The target was the AlpA family phage regulatory protein from Psychrobacter.

Target sequence: MLPSQDTEHTHIENSDVVTNYLPHQGMSRAKDILPFLPFGRTTLHEWSQNGRFPASIKLSPTMVAWRNADVIEWLENHSNPVNNAQEIINE

Starting nanobody, numbered sequentially along the chain: QWQLVESGGGLVQAGGSLRLSCTASGFTGIAIWAGWYRQTAGNEREWVAFILFSGSPYYADSVKGRFTISRDNAKNTVYLQMNSLKPEDTAVYYCAAYYRGLDEKSWGQGTPVTVSS

In silico complex, binder last:
Amino acid sequence: MLPSQDTEHTHIENSDVVTNYLPHQGMSRAKDILPFLPFGRTTLHEWSQNGRFPASIKLSPTMVAWRNADVIEWLENHSNPVNNAQEIINE
Amino acid sequence: QWQLVESGGGLVQAGGSLRLSCTASGFTGIAIWAGWYRQTAGNEREWVAFILFSGSPYYADSVKGRFTISRDNAKNTVYLQMNSLKPEDTAVYYCAAYYRGLDEKSWGQGTPVTVSS
């Protein structure tokens, strides 16, 4: 069980939250993550499809979301950059 | 209160170069990412380039090969070297950065760049 709602004082002070508005656990829609990102909605969708940003999860034919932990890792550059030389060349 | 301060904008002929600077004044933290947007009249701001804490740079397709972003953490400054400028690069350029713990990215006031043909 995620301690997101009933342990507010503990949850807020835990390392589960990178910002006040993006808890480490859970999922977020584009409008909730774009304020933290260095690019806009078009790039968000393009890069989620081509691997330059964490992939979105399709919730319905018209609704996608992102795992908060994946967004936080991308911002913090915590993911392991294994074999990224080919992707560096493609920049 | 702290602020992002841009400098280096101006008038330049097509094919010329400019170097923009953005300094965080009154704040000692290092940005998770910092970058540049630009805006033409009647349009939304569009990202141009950004650089992550790791030093990894990213560029919009329209500027790849012509613009270079870099950062100097000792001076708390991010730079945009703009080469081979074209009239379509004419815009107000805004510095943007995200600092850990804030609820959104922070913006500078903008520096105008005009590229004449």

All structures and binding effects described here were computed, not measured.

The first mutant, p.Phe53Ser in the binder's CDR2, was predicted to improve binding. Phe53 had made no steady contact with the target, whereas serine grazed target Glu76 in a shifted pose. So light a contact hardly explained the gain, although removing an unused ring may have let the loop settle differently. This mutant became the baseline.

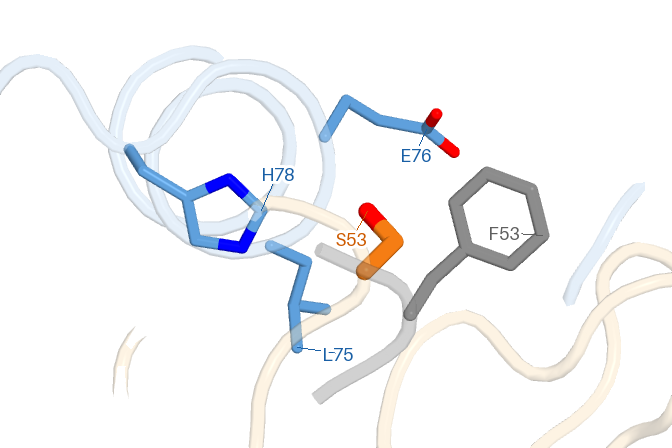
The p.Phe53Ser site near target Leu75, Glu76 and His78, with the old side chain gray, the new one orange and target residues blue. Only one of the repeated predictions is pictured each time, with dashes for its possible hydrogen bonds; a bond that most other predictions lack is treated as absent in the text.

With p.Phe50Ile and p.Gly55Asn, both in CDR2, predicted affinity decreased sharply. Phe50 had nestled among target Pro38, Phe39, Trp47 and Trp74, while Gly55 had only brushed target Glu87. The mutant could not be placed reliably. Loss of the ring from that hydrophobic cluster was a plausible cause, but the pair did not isolate it.

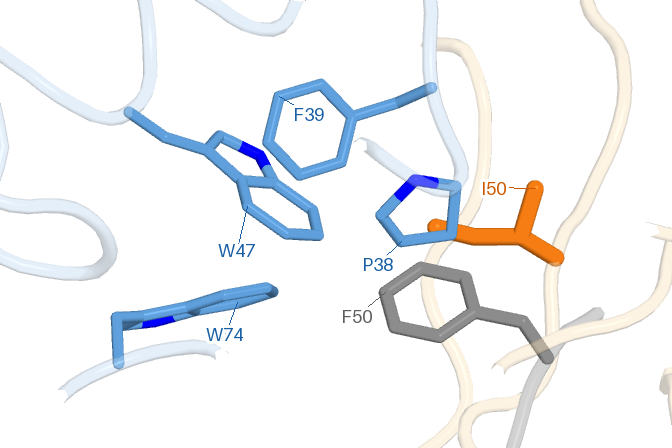
The p.Phe50Ile change among target Pro38, Phe39, Trp47 and Trp74.

In CDR3, p.Tyr98Pro was expected to hurt binding. The tyrosine had rested against target Phe36, and no dependable pose emerged with proline. Proline lacks an aromatic face and restricts the backbone, either of which could have unsettled the loop.

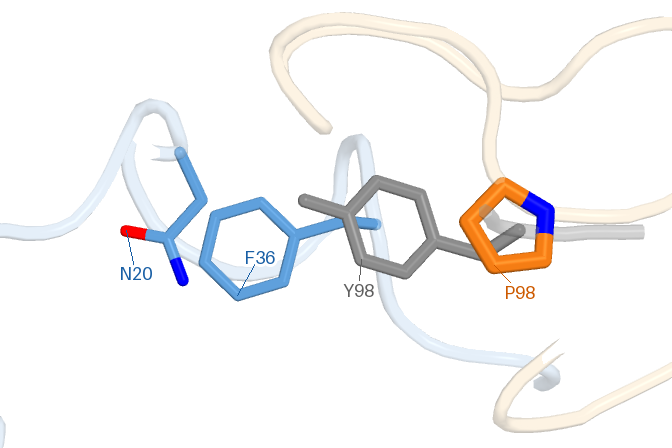
The p.Tyr98Pro mutant laid onto the baseline pose, beside target Asn20 and Phe36.

The modelled interface deteriorated greatly when p.Leu52Asn in CDR2 was combined with p.Lys105Met in CDR3. Leu52 had lain against target Trp74 and His78. Lys105 had hydrogen-bonded to the backbone of target Leu34 and Leu37, with a further bond from its own backbone to that of target Pro35. Asparagine offers less nonpolar surface and methionine has no side-chain donor, so both sites may have suffered, though there was no trustworthy pose to inspect.

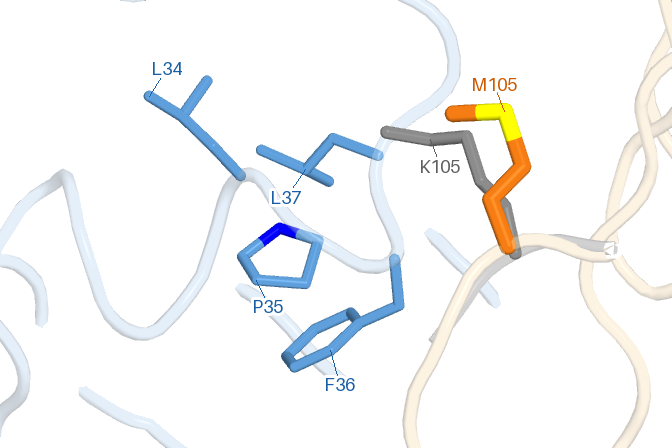
The p.Lys105Met change overlaid on the baseline pose, with target Leu34 through Leu37.

Enlarging a CDR2 ring through p.Phe50Trp was predicted to impair binding severely. Phenylalanine's contacts with target Pro38, Phe39, Trp47 and Trp74 gave way to an uncertain placement. Aromatic character was apparently not enough, and the indole was probably too large or poorly shaped for the site.

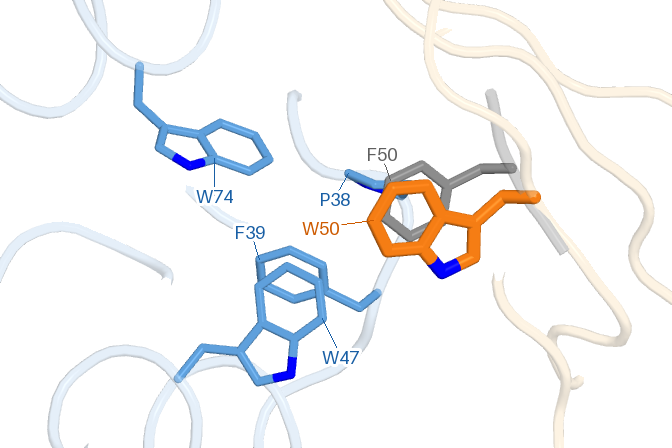
The p.Phe50Trp change with target Pro38, Phe39, Trp47 and Trp74.

The CDR3 pair p.Arg100Glu and p.Lys105Ala brought a large decrease in predicted affinity. Arg100 had formed a salt bridge with target Glu76, which glutamate would tend to repel. Alanine could not supply lysine's side-chain hydrogen bonds to the target backbone. Either loss might have explained why no convincing complex was obtained.

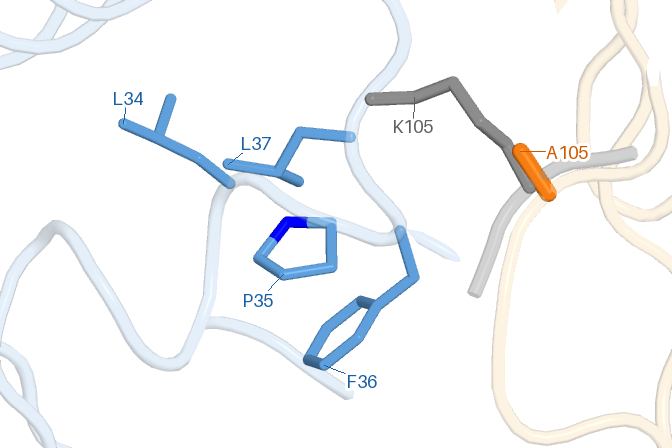
The p.Lys105Ala change superimposed on the baseline pose, beside target Leu34 through Leu37.

Together, p.Leu52Val in CDR2 and p.Gly101Ala in CDR3 were expected to hurt binding. In a shifted pose, valine kept the contact with target His78 but lost target Trp74, and alanine gave up glycine's faint touch on target Asn20. Valine may have been too short to span both rings, although its effect was not separated from alanine's.

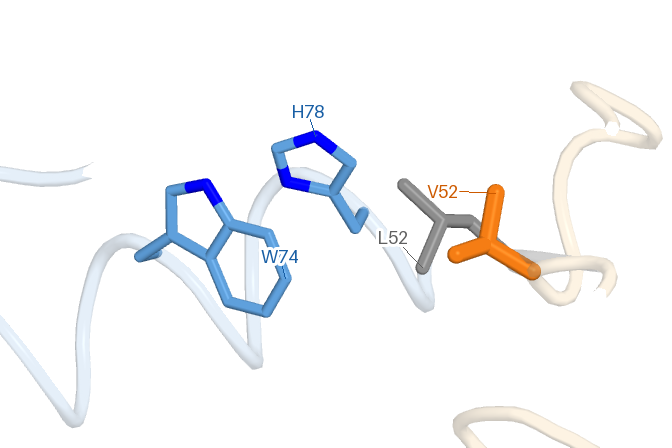
The p.Leu52Val change next to target Trp74 and His78.

On its own, p.Phe50Ile decreased predicted affinity. The pose moved, and isoleucine retained target Pro38 while losing target Phe39, Trp47 and Trp74. Taken with the tryptophan result, this suggested that the aromatic cluster suited a flat ring of about phenylalanine's size.

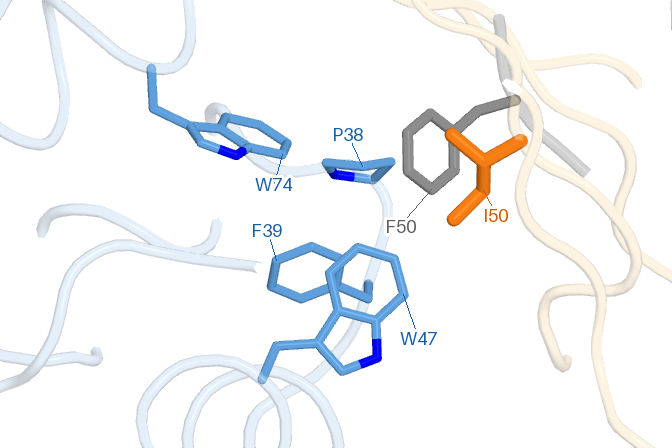
The single p.Phe50Ile change, with target Pro38, Phe39, Trp47 and Trp74.

With p.Leu52Tyr and p.Pro57Asn in CDR2, the modelled interface deteriorated. Tyrosine still met target Trp74 and His78, but the binder shifted and its Phe50 lost contact with that tryptophan. Neither residue at position 57 touched the target steadily. The bulkier ring may have displaced its neighbour, or removing proline may have altered the loop.

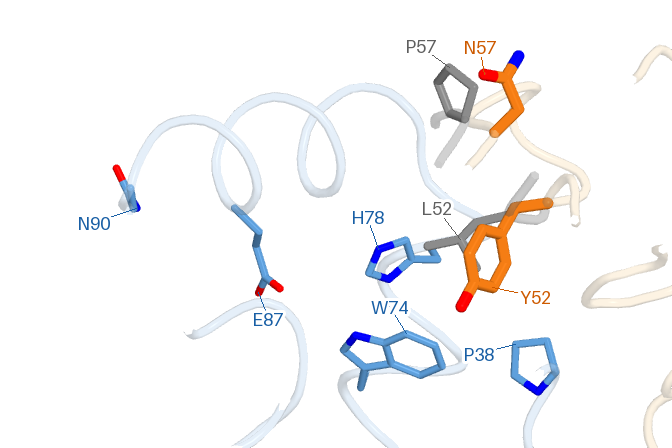
The p.Leu52Tyr and p.Pro57Asn changes, with target residues including Pro38, Trp74 and His78.

Combining p.Tyr98Arg and p.Arg100Lys in CDR3 increased predicted affinity. Arg98 stayed against target Phe36 and added a hydrogen bond to the backbone of target Pro35. Lys100 preserved the salt bridge to target Glu76 and also leaned on target Tyr21. As the pose adjusted, binder Ile32 reached target Tyr21, binder Tyr58 reached target Trp74, and the backbone of binder Gly101 bonded to target Asn20.

In exchange, binder Trp33 stopped packing against target Phe36, and hydrogen bonds were lost from binder Trp47 to target Thr43 and from binder Lys105 to target Leu34. The gains presumably outweighed these losses, and both changes entered the baseline.

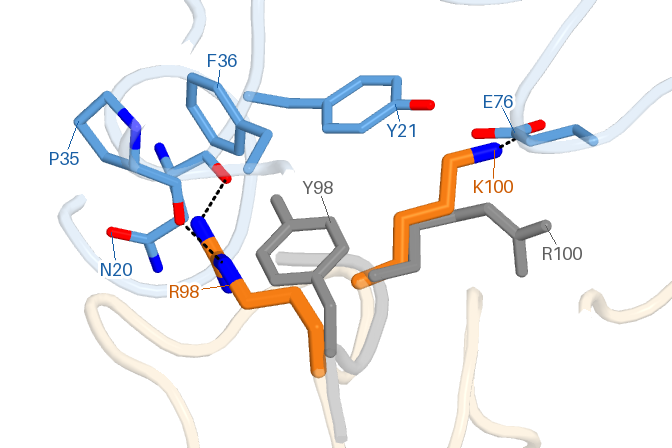
The p.Tyr98Arg and p.Arg100Lys changes amid target Asn20, Tyr21, Pro35, Phe36 and Glu76.

A mutant carrying p.Trp33Ile in CDR1 and p.Tyr58Met in CDR2 was predicted to impair binding greatly. Trp33 had hydrogen-bonded to the backbone of target Phe36 and covered target Leu37 and Pro38, while Tyr58 had met target Trp47 and Trp74. No reliable pose remained, perhaps because neither replacement offered a broad aromatic surface.

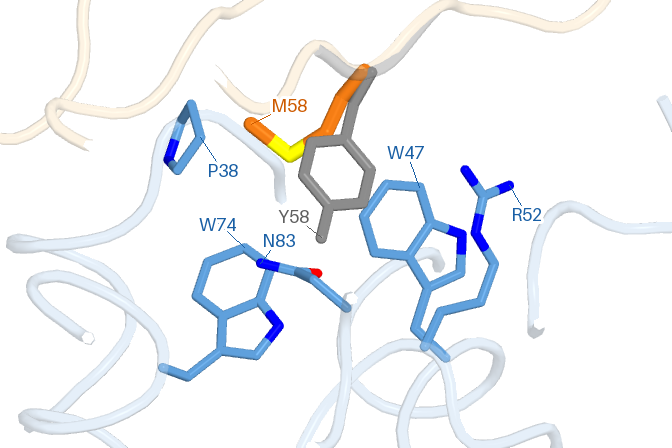
The p.Tyr58Met change laid onto the baseline pose, near target Trp47, Arg52 and Trp74.

Predicted affinity decreased steeply with p.Trp33Leu in CDR1 and p.Ser56Asn in CDR2. The binder adopted a different pose, in which leucine touched target Phe36 and Leu37 but lacked tryptophan's hydrogen bond and its contact with target Pro38. Position 56 lost only a marginal contact with target Asn83, making the missing indole the likelier cause.

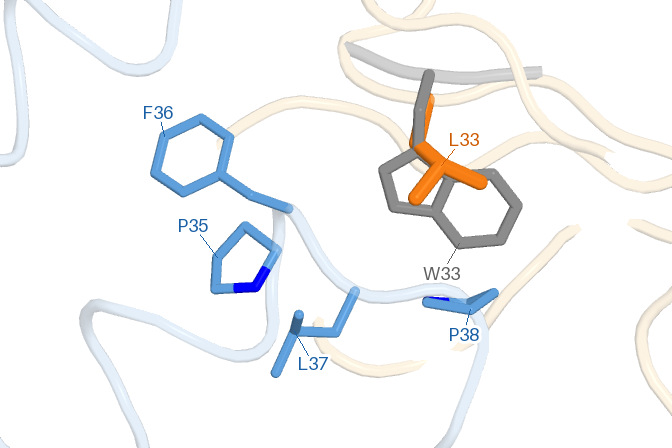
The p.Trp33Leu change beside target Pro35 through Pro38, with the old binder laid onto the new pose.

The reversion p.Arg98Tyr, accompanied by p.Glu104Gly in CDR3, was expected to help binding. Tyrosine gave up arginine's bond to target Pro35 but lay against both target Tyr21 and Phe36. Glu104 had lacked a steady partner, whereas glycine skimmed target Pro35 and Phe36.

In the shifted pose, binder Trp33 regained its packing with target Phe36, binder Tyr37 bonded to the backbone of target Phe39, and binder Trp47 again bonded to target Thr43. Binder Gly101 lost its bond to target Asn20. Glycine's flexibility may have eased this fit, but neither change was tested alone. Both were carried into the baseline.

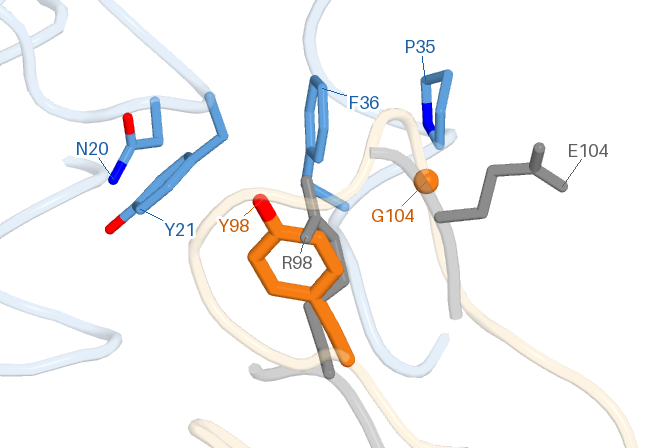
The p.Arg98Tyr and p.Glu104Gly changes with target Asn20, Tyr21, Pro35 and Phe36.

Pairing p.Ser54Asn in CDR2 with p.Lys100Arg in CDR3 left predicted affinity essentially unchanged. Serine had sat against target His78, while asparagine only grazed it and target Asn80. Arginine lost target Tyr21 but kept target Asn20 and the salt bridge to target Glu76, suggesting that either cation could serve. The baseline was retained.

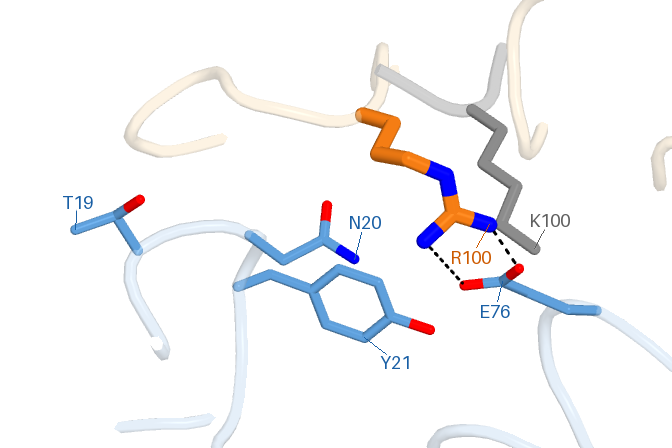
The p.Lys100Arg change near target Thr19, Asn20, Tyr21 and Glu76.

Under p.Tyr58Asn in CDR2 and p.Tyr98His in CDR3, the modelled interface deteriorated markedly. Asn58 held target Trp47 but no longer reached target Trp74. His98 kept tyrosine's partners, target Tyr21 and Phe36, and binder Lys105 gained packing against target Pro35 as the pose moved. Reduced aromatic surface at either changed position may have been responsible.

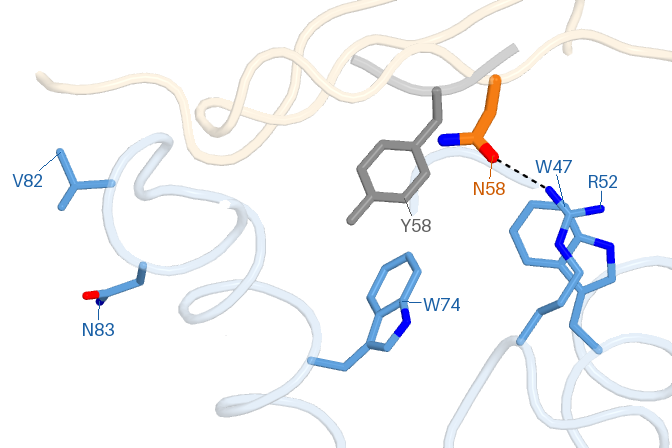
The p.Tyr58Asn change, with target residues including Trp47, Arg52 and Trp74.

The changes p.Ile32Phe in CDR1 and p.Asp103Tyr in CDR3 were expected to hurt binding badly. Ile32 had fitted against target Tyr21, Leu75 and Glu76, whereas phenylalanine merely brushed the latter two. Tyr103 pressed against target Tyr21, Pro35 and Phe36, where aspartate had made little contact. However, the pose shifted, separating binder Tyr58 from target Trp74 and binder Tyr98 from target Tyr21, and breaking the salt bridge of binder Lys100. The added bulk seemed to cost more than it supplied.

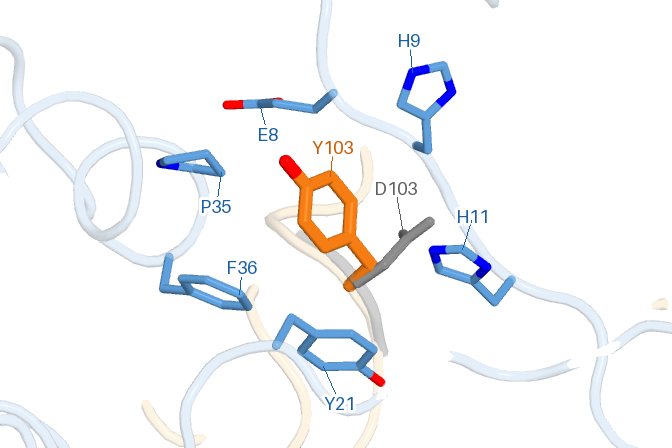
The p.Asp103Tyr change near target Tyr21, Pro35 and Phe36, with the old binder laid onto the new pose.

Within CDR3, p.Leu102Ile and p.Lys105Phe were predicted to impair binding strongly. Leu102 had only skimmed target Phe36, whereas Lys105 had bonded to the backbone of target Leu34, Pro35 and Leu37. The mutant's placement was uncertain, plausibly because a phenyl ring cannot donate hydrogen bonds as lysine does.

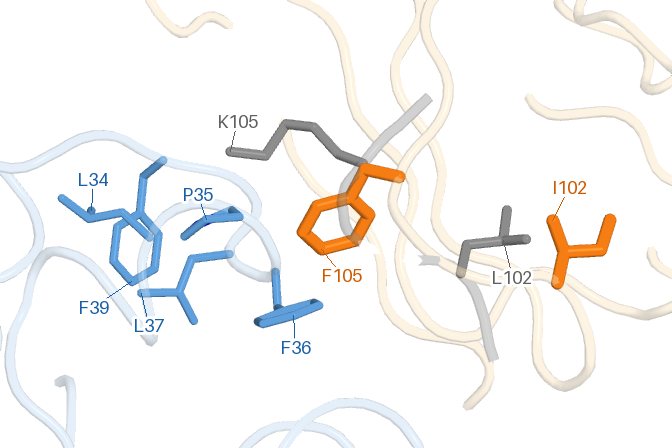
The p.Lys105Phe and p.Leu102Ile changes overlaid on the baseline pose, with target Leu34 through Leu37 and Phe39.

The best design carried p.Phe53Ser, p.Arg100Lys and p.Glu104Gly. Its interface was modelled with confidence, and its predicted binding was far better than that of the starting nanobody.

Final sequence: QWQLVESGGGLVQAGGSLRLSCTASGFTGIAIWAGWYRQTAGNEREWVAFILSSGSPYYADSVKGRFTISRDNAKNTVYLQMNSLKPEDTAVYYCAAYYKGLDGKSWGQGTPVTVSS

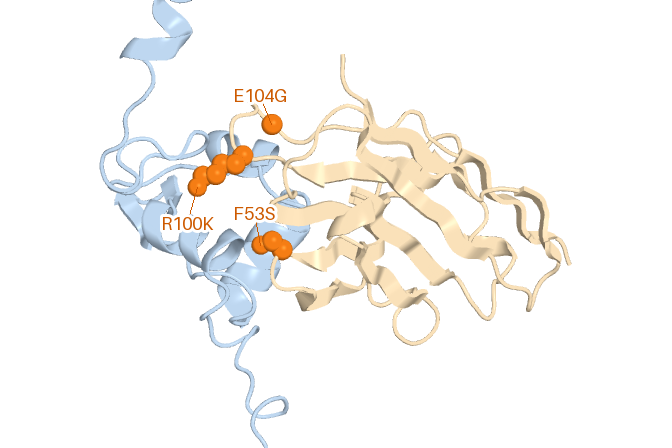
The final complex, with the target pale blue, the binder pale orange and side chains that differ from the start as orange spheres.

Overall, the predictions favored a binder that covered the target's hydrophobic cluster of Pro38, Phe39, Trp47 and Trp74 with closely fitted side chains. Binder Phe50 had the most direct support, flanked by Leu52, Tyr58 and framework Trp47. The target backbone from Leu34 to Phe39 called for hydrogen-bond donors, supplied by binder Trp33, Tyr37 and Lys105. Around target Tyr21, Phe36 and Glu76, the preferred binder had a compact isoleucine at 32, tyrosine at 98 and a positive charge at 100, while small residues suited peripheral positions 53 and 104.

The predictions disfavored replacing Phe50 with either a branched or a larger side chain, and putting proline at 98. On the less direct evidence of paired changes, they also argued against removing the rings at 33 and 58, replacing Leu52 or Lys105, reversing the charge at 100, and adding bulk at 32 and 103.